Client: A lone tyrosine stands among the leucines of this mostly helical site on a bacterial STAS domain-containing protein. What makes a nanobody suit it?

Target: MGYPYVLRAGGPLQVSTVHPAQRVIRAPAVLGLPTREEFRHAANELMDEMAEGNGQLVVDLSETREVDSSGLNVLVMIHRHASDRRQAVVLRGVGPQLEYLLVLTKLDDLFAFEPGVPTPPRG

Starting nanobody: QVQLQESGGGLVQPGGSLRLSCAASGDVSSIFLMGWYRQSPGKQRELVATILSDGDTVHVYSVKGRFTISRENAKNAWYLQMNSLKPEDTGVYYCHAVRQSFSGSWGQGTQVTVSS

Consultant: All structures and outcomes here are computed, with no measured affinities behind them. Numbering is sequential along each chain. Replacements are in the binder, and the residues they touch are the target's.

Client: Phe32 rests on Ser69 and Leu101, Asp54 salt-bridges Arg36, and Phe102 meets Gln97 and Leu101. Does Phe32Ala+Asp54Gln+Phe102Tyr retain less affinity than the starting template?

Consultant: Yes, less is predicted, with no reliable pose. Losing a ring or a charge could matter, but the effects are inseparable.

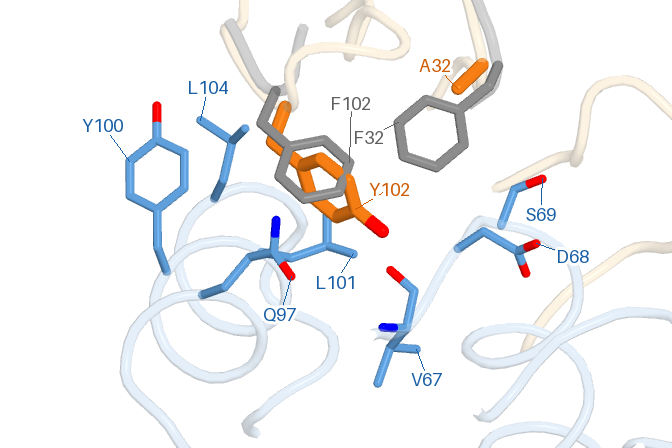
Phe102Tyr and Phe32Ala are overlaid on the earlier pose near target Ser69 and Leu101, with old side chains gray, new ones orange and the target blue. Each close-up shows one of several predicted models, with close polar atoms joined by dashes; the description keeps to bonds found in a majority of the models.

Client: CDR2's Leu52 lies against Asn73. Does Phe32Tyr+Leu52Met weaken or strengthen the grip?

Consultant: It weakens the modelled grip and leaves the placement uncertain. Either the added hydroxyl or the flexible methionine might fit poorly.

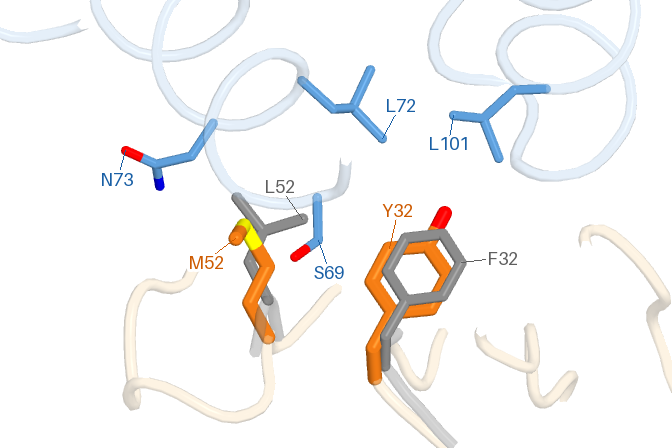
Phe32Tyr and Leu52Met are overlaid on the earlier pose near target Ser69 and Asn73.

Client: CDR3's Gln100 has no steady contact. Could Gln100Lys boost binding?

Consultant: No, predicted binding drops, without a dependable pose. The contacts don't explain why.

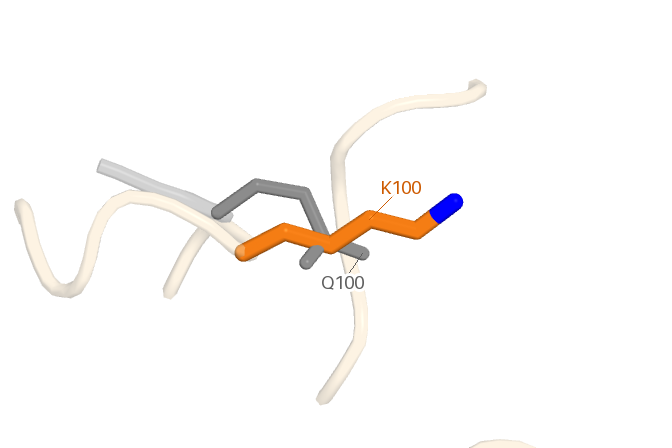
Gln100Lys appears with no target residue close enough to draw.

Client: Does Phe102Gly, removing the ring against Gln97 and Leu101, leave less affinity?

Consultant: Yes, less is expected, and no pose is convincing. Glycine probably leaves that leucine uncovered and loosens CDR3.

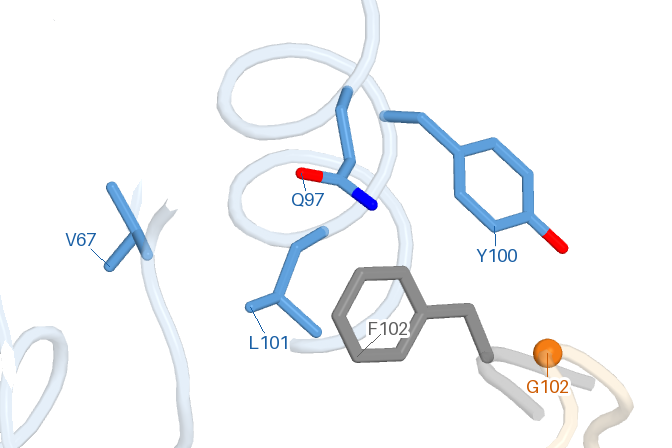
Phe102Gly is overlaid on the earlier pose near target Gln97 and Leu101.

Client: CDR2's Thr50 grazes Leu107. Which way does Thr50Trp move the grip?

Consultant: The predicted grip weakens, with docking unresolved. Tryptophan may be too bulky here.

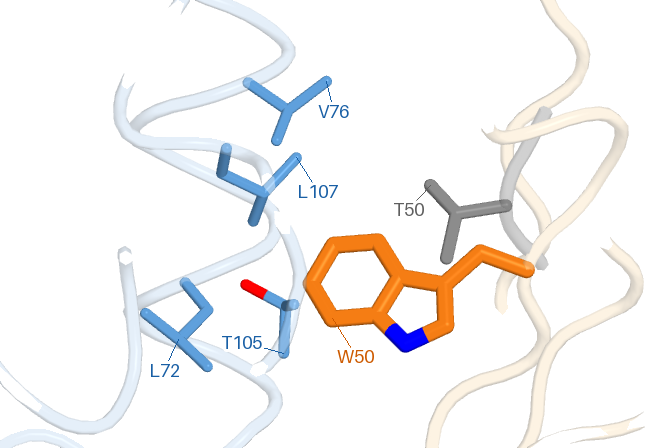
Thr50Trp appears near target Leu72 and Leu107.

Client: Leu33 sits on Thr105, His96 presses on target Leu104, and Ser103 brushes it. Could Leu33Met+His96Lys+Ser103Gly improve binding?

Consultant: No, computed binding falls, with no trustworthy pose. Lysine's charge beside a leucine is one suspect among three.

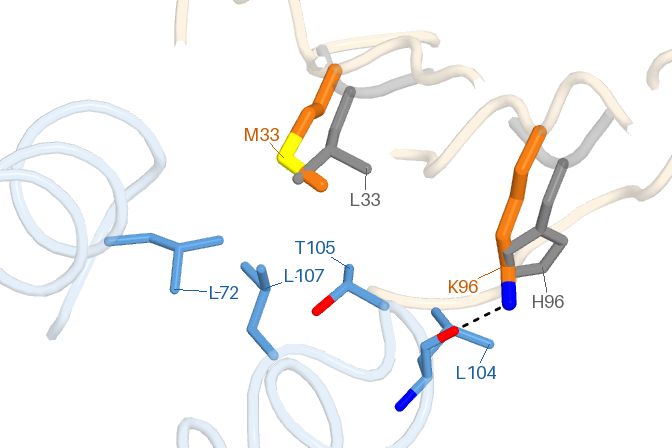
Leu33Met and His96Lys appear near target Leu104 and Thr105.

Client: Does Leu52Arg, at the Asn73 contact, retain less affinity?

Consultant: Yes, the prediction is lower and the placement doubtful. A long, charged side chain probably suits the neighboring Leu72 poorly.

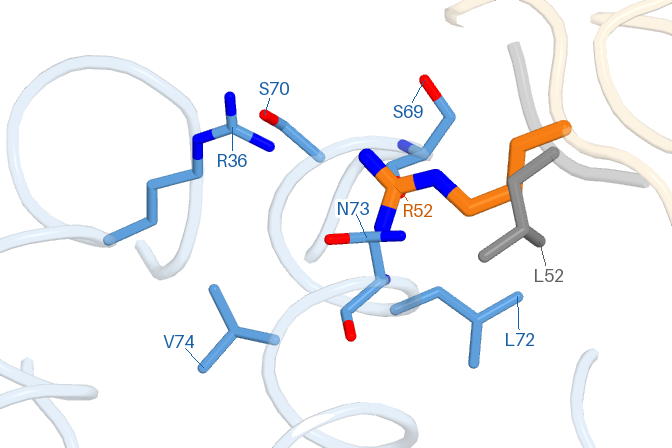
Leu52Arg is overlaid on the earlier pose near target Leu72 and Asn73.

Client: Thr57, also in CDR2, skims Arg80. Does Leu52Trp+Thr57Ser loosen or tighten the grip?

Consultant: It tightens the modelled grip and becomes the template. Trp52 spans Leu72, Asn73, Val76 and Leu107. Ser57's backbone hydrogen-bonds to Arg80, which the binder's Val58 now touches too. Broader hydrophobic cover plausibly helps, though neither replacement is isolated.

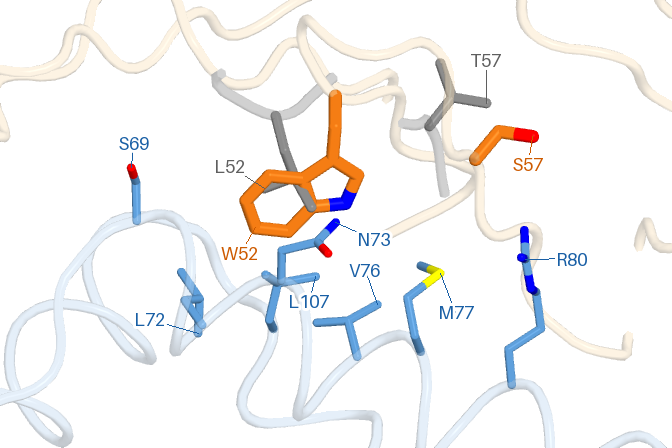
Leu52Trp and Thr57Ser appear near target Leu72, Val76 and Arg80.

Client: CDR3's Ser103 and Gly104 both graze target Leu104. Could Ser103Asp+Gly104Arg boost binding?

Consultant: No, predicted binding falls sharply, and no pose is credible. Two charges beside a hydrophobic side chain may be costly.

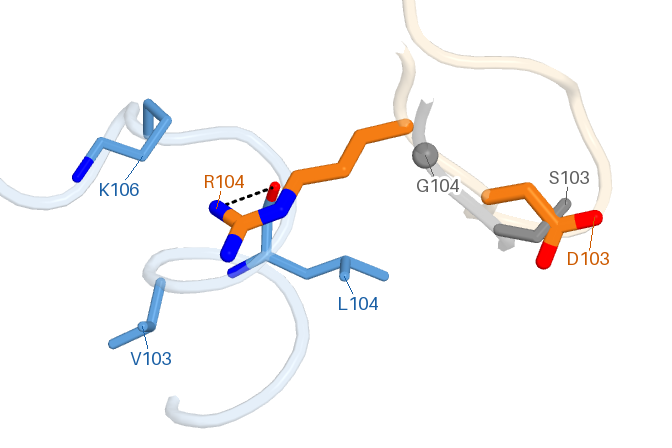
Gly104Arg and Ser103Asp appear near target Leu104 and Lys106.

Client: Trp52 covers its patch, Asp54 now just brushes Asn73, and Gly104 skims target Leu104. Does Trp52Phe+Asp54Ser+Gly104Leu retain less affinity?

Consultant: No, it is predicted to hold more, making it the template. Phe52 keeps Leu72, Asn73 and Val76, Ser54 grazes Asn73, and the new leucine meets target Leu104. The binder's Phe32 gains Leu72, while Val58 loses Arg80 and Phe102 loses a backbone hydrogen bond to target Tyr100. The smaller ring may fit more comfortably, but credit can't be divided.

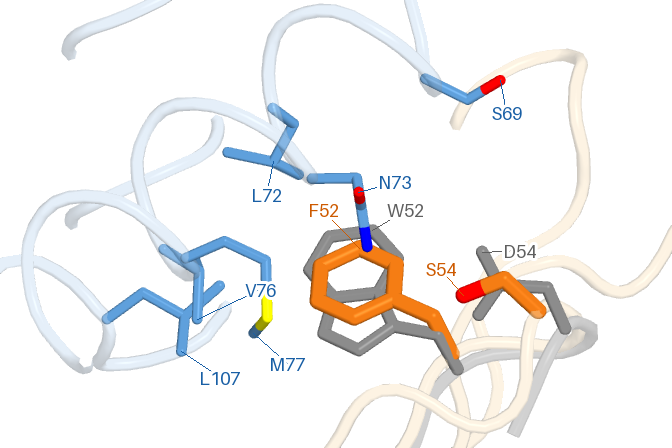
Trp52Phe and Asp54Ser appear near target Leu72, Asn73 and Val76.

Client: Leu33 now barely reaches Leu107, while Phe52 and Val58 share Val76. Does Leu33Asp+Phe52Leu+Val58Thr weaken or strengthen the grip?

Consultant: It greatly weakens the expected grip, leaving no reliable pose. All three reduce nonpolar cover, a likely handicap on this face.

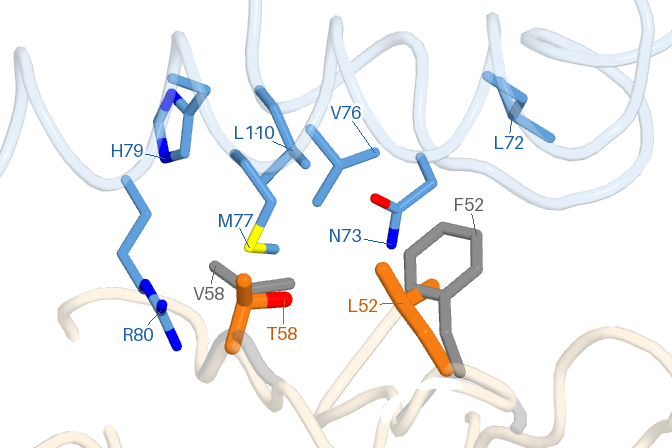
Phe52Leu and Val58Thr are overlaid on the earlier pose near target Leu72 and Val76.

Client: Phe32 lies on Ser69 and Leu72, Ser54 grazes Asn73, and Phe102 meets Asp68 and Leu101. Could Phe32Tyr+Ser54Ala+Phe102Lys raise affinity?

Consultant: No, predicted affinity plunges and docking is uncertain. Lysine might pair with Asp68, but perhaps can't replace a ring over Leu101; the other replacements may contribute.

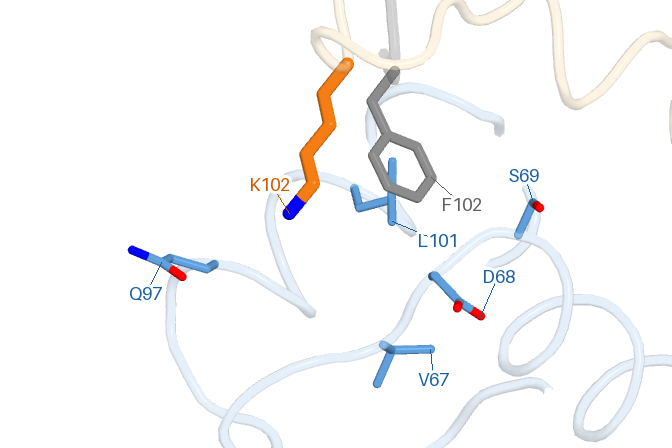
Phe102Lys appears near target Asp68 and Leu101.

Client: CDR3's Val98 lightly touches Thr105. Does Val98Gln retain less affinity?

Consultant: Yes, far less is predicted, with no settled pose. A longer, polar side chain may sit badly among the target's leucines.

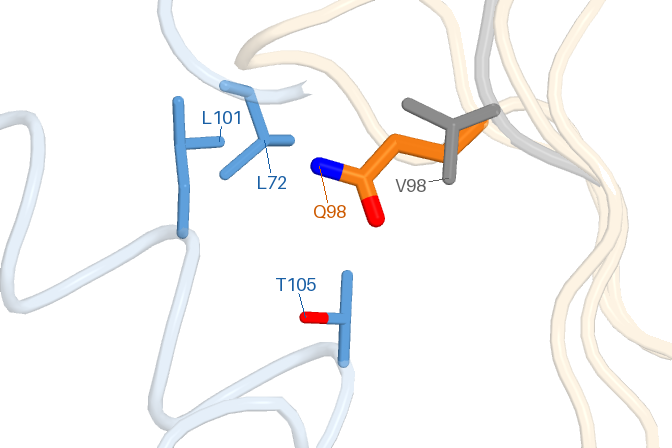
Val98Gln is overlaid on the earlier pose near target Leu101 and Thr105.

Client: And Leu33Tyr, where CDR1 skims Leu107: weaker or stronger?

Consultant: Weaker, by prediction. Yet Tyr33 settles against Leu107 and the binder's Val58 regains Arg80, so the contacts don't account for the decline.

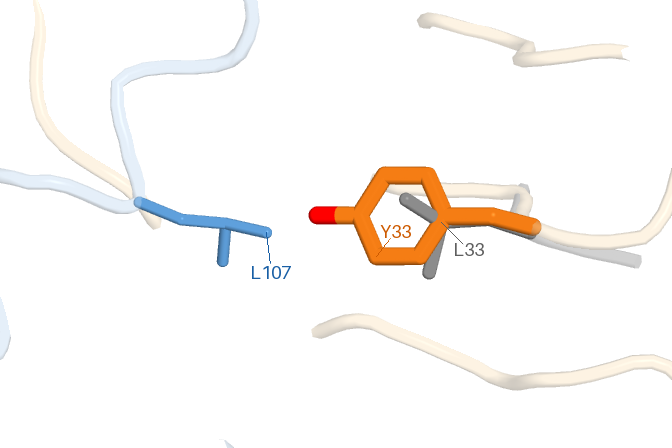
Leu33Tyr appears beside target Leu107.

Client: CDR2's Asp56 hydrogen-bonds to Asn73, touches Met77 and salt-bridges Arg80, and Phe102 still meets Asp68 and Leu101. Could Asp56Ala+Phe102Asp boost binding?

Consultant: No, computed binding drops steeply, without a convincing placement. Alanine can't make those polar bonds, and the new aspartate may repel Asp68.

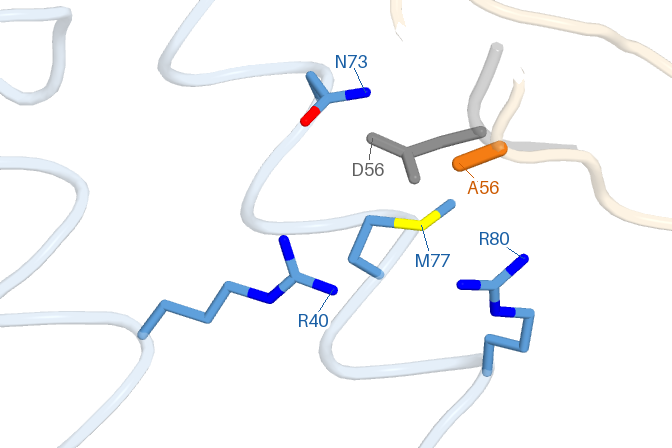
Asp56Ala is overlaid on the earlier pose near target Asn73, Met77 and Arg80.

Client: Phe52 rests on Leu72, Asn73 and Val76. Does Phe52Tyr keep less affinity?

Consultant: Yes, much less is expected, and the pose is doubtful. Since tryptophan is accommodated, size alone seems an unlikely cause; the hydroxyl may be buried without a partner.

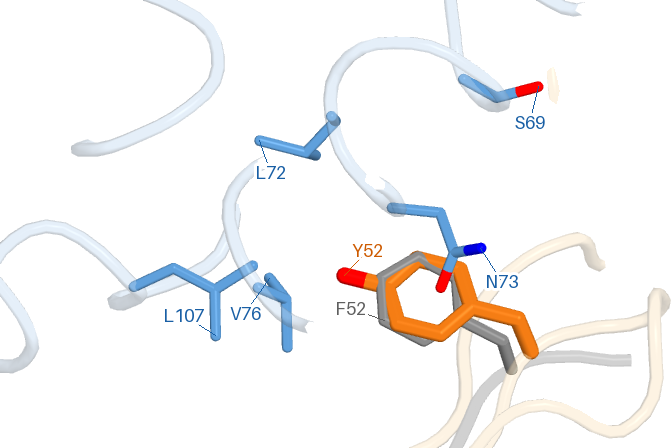
Phe52Tyr appears near target Leu72, Asn73 and Val76.

Client: The binder's Leu104 leans on the target's Leu104. Does Leu104Gly weaken or strengthen the grip?

Consultant: It greatly strengthens the predicted grip and becomes the template. The restored glycine has no steady contact, but the binder's His96 and Val98 now press on target Leu104, and Thr50 on Leu107, although Leu47 loses Leu110. The leucine probably obstructs closer seating, so its earlier variant apparently improves despite it.

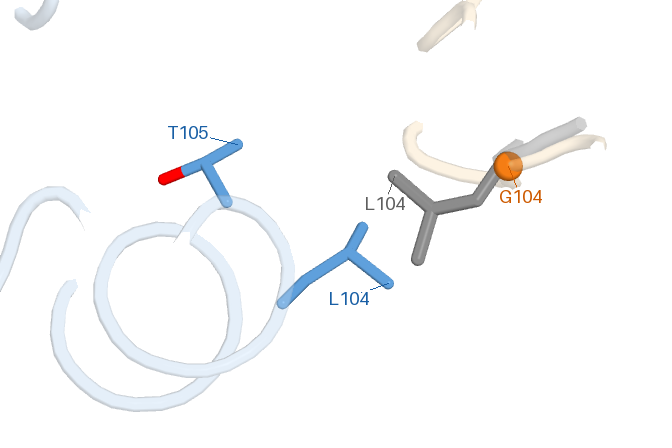
Leu104Gly appears near target Leu104 and Thr105.

Client: Leu33 sits on Thr105 again, Asp56 contacts Asn73 and Met77, and Ser57's backbone bonds to Arg80. Could Leu33Trp+Asp56Thr+Ser57Leu boost binding?

Consultant: No, modelled binding falls heavily, with no dependable pose. Crowding at 33 or disruption of CDR2's polar bonds could be responsible.

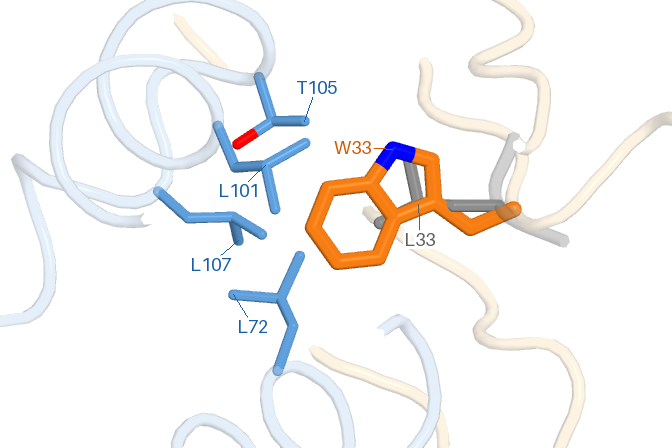
Leu33Trp is overlaid on the earlier pose near target Thr105 and Leu107.

Client: Which design ranks best overall?

Consultant: The Leu104Gly variant, which amounts to Leu52Phe+Asp54Ser+Thr57Ser relative to the start. Its predicted binding is far better, and its modelled interface is confident.

Final nanobody: QVQLQESGGGLVQPGGSLRLSCAASGDVSSIFLMGWYRQSPGKQRELVATIFSSGDSVHVYSVKGRFTISRENAKNAWYLQMNSLKPEDTGVYYCHAVRQSFSGSWGQGTQVTVSS

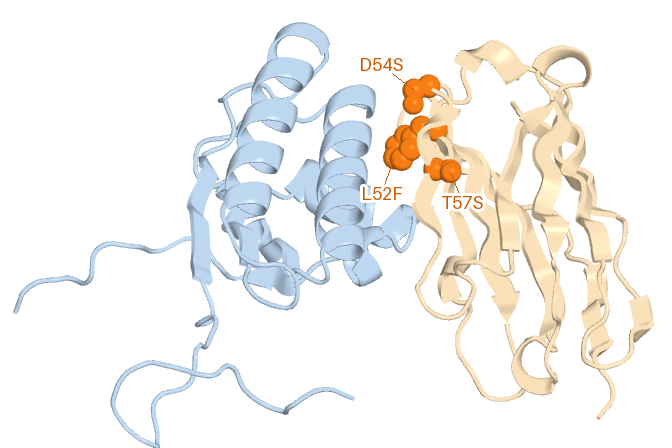
The whole final complex has the target pale blue, the binder pale orange and side chains differing from the start as orange spheres.

Client: What does this target want from a binder?

Consultant: The predictions favor close-fitting hydrophobic cover edged with polar bonds. Phe52 covers the target's Leu72 and Val76, Phe32 meets Ser69 and Leu72, and Phe102 covers Leu101. Moderate side chains fill in: Leu33 on Thr105, Thr50 on Leu107, Val58 on Val76 and Leu110, and His96 and Val98 on target Leu104.

Among the polar contacts, Ser54 and Asp56 bond to Asn73, Ser57's backbone to Arg80, and Gln100 to Ser69. In the framework, Tyr37 bonds to Thr105's backbone and Lys64 pairs with Asp84, though neither is varied.

The predictions favor keeping glycine at binder position 104, and avoiding tyrosine or arginine at 52, large rings at 33 and 50, glutamine at 98, lysine at 100 and loss of the ring at 102. Preferences at 32, 54, 56, 57, 58 and 96 are less certain, since those positions change only in combination.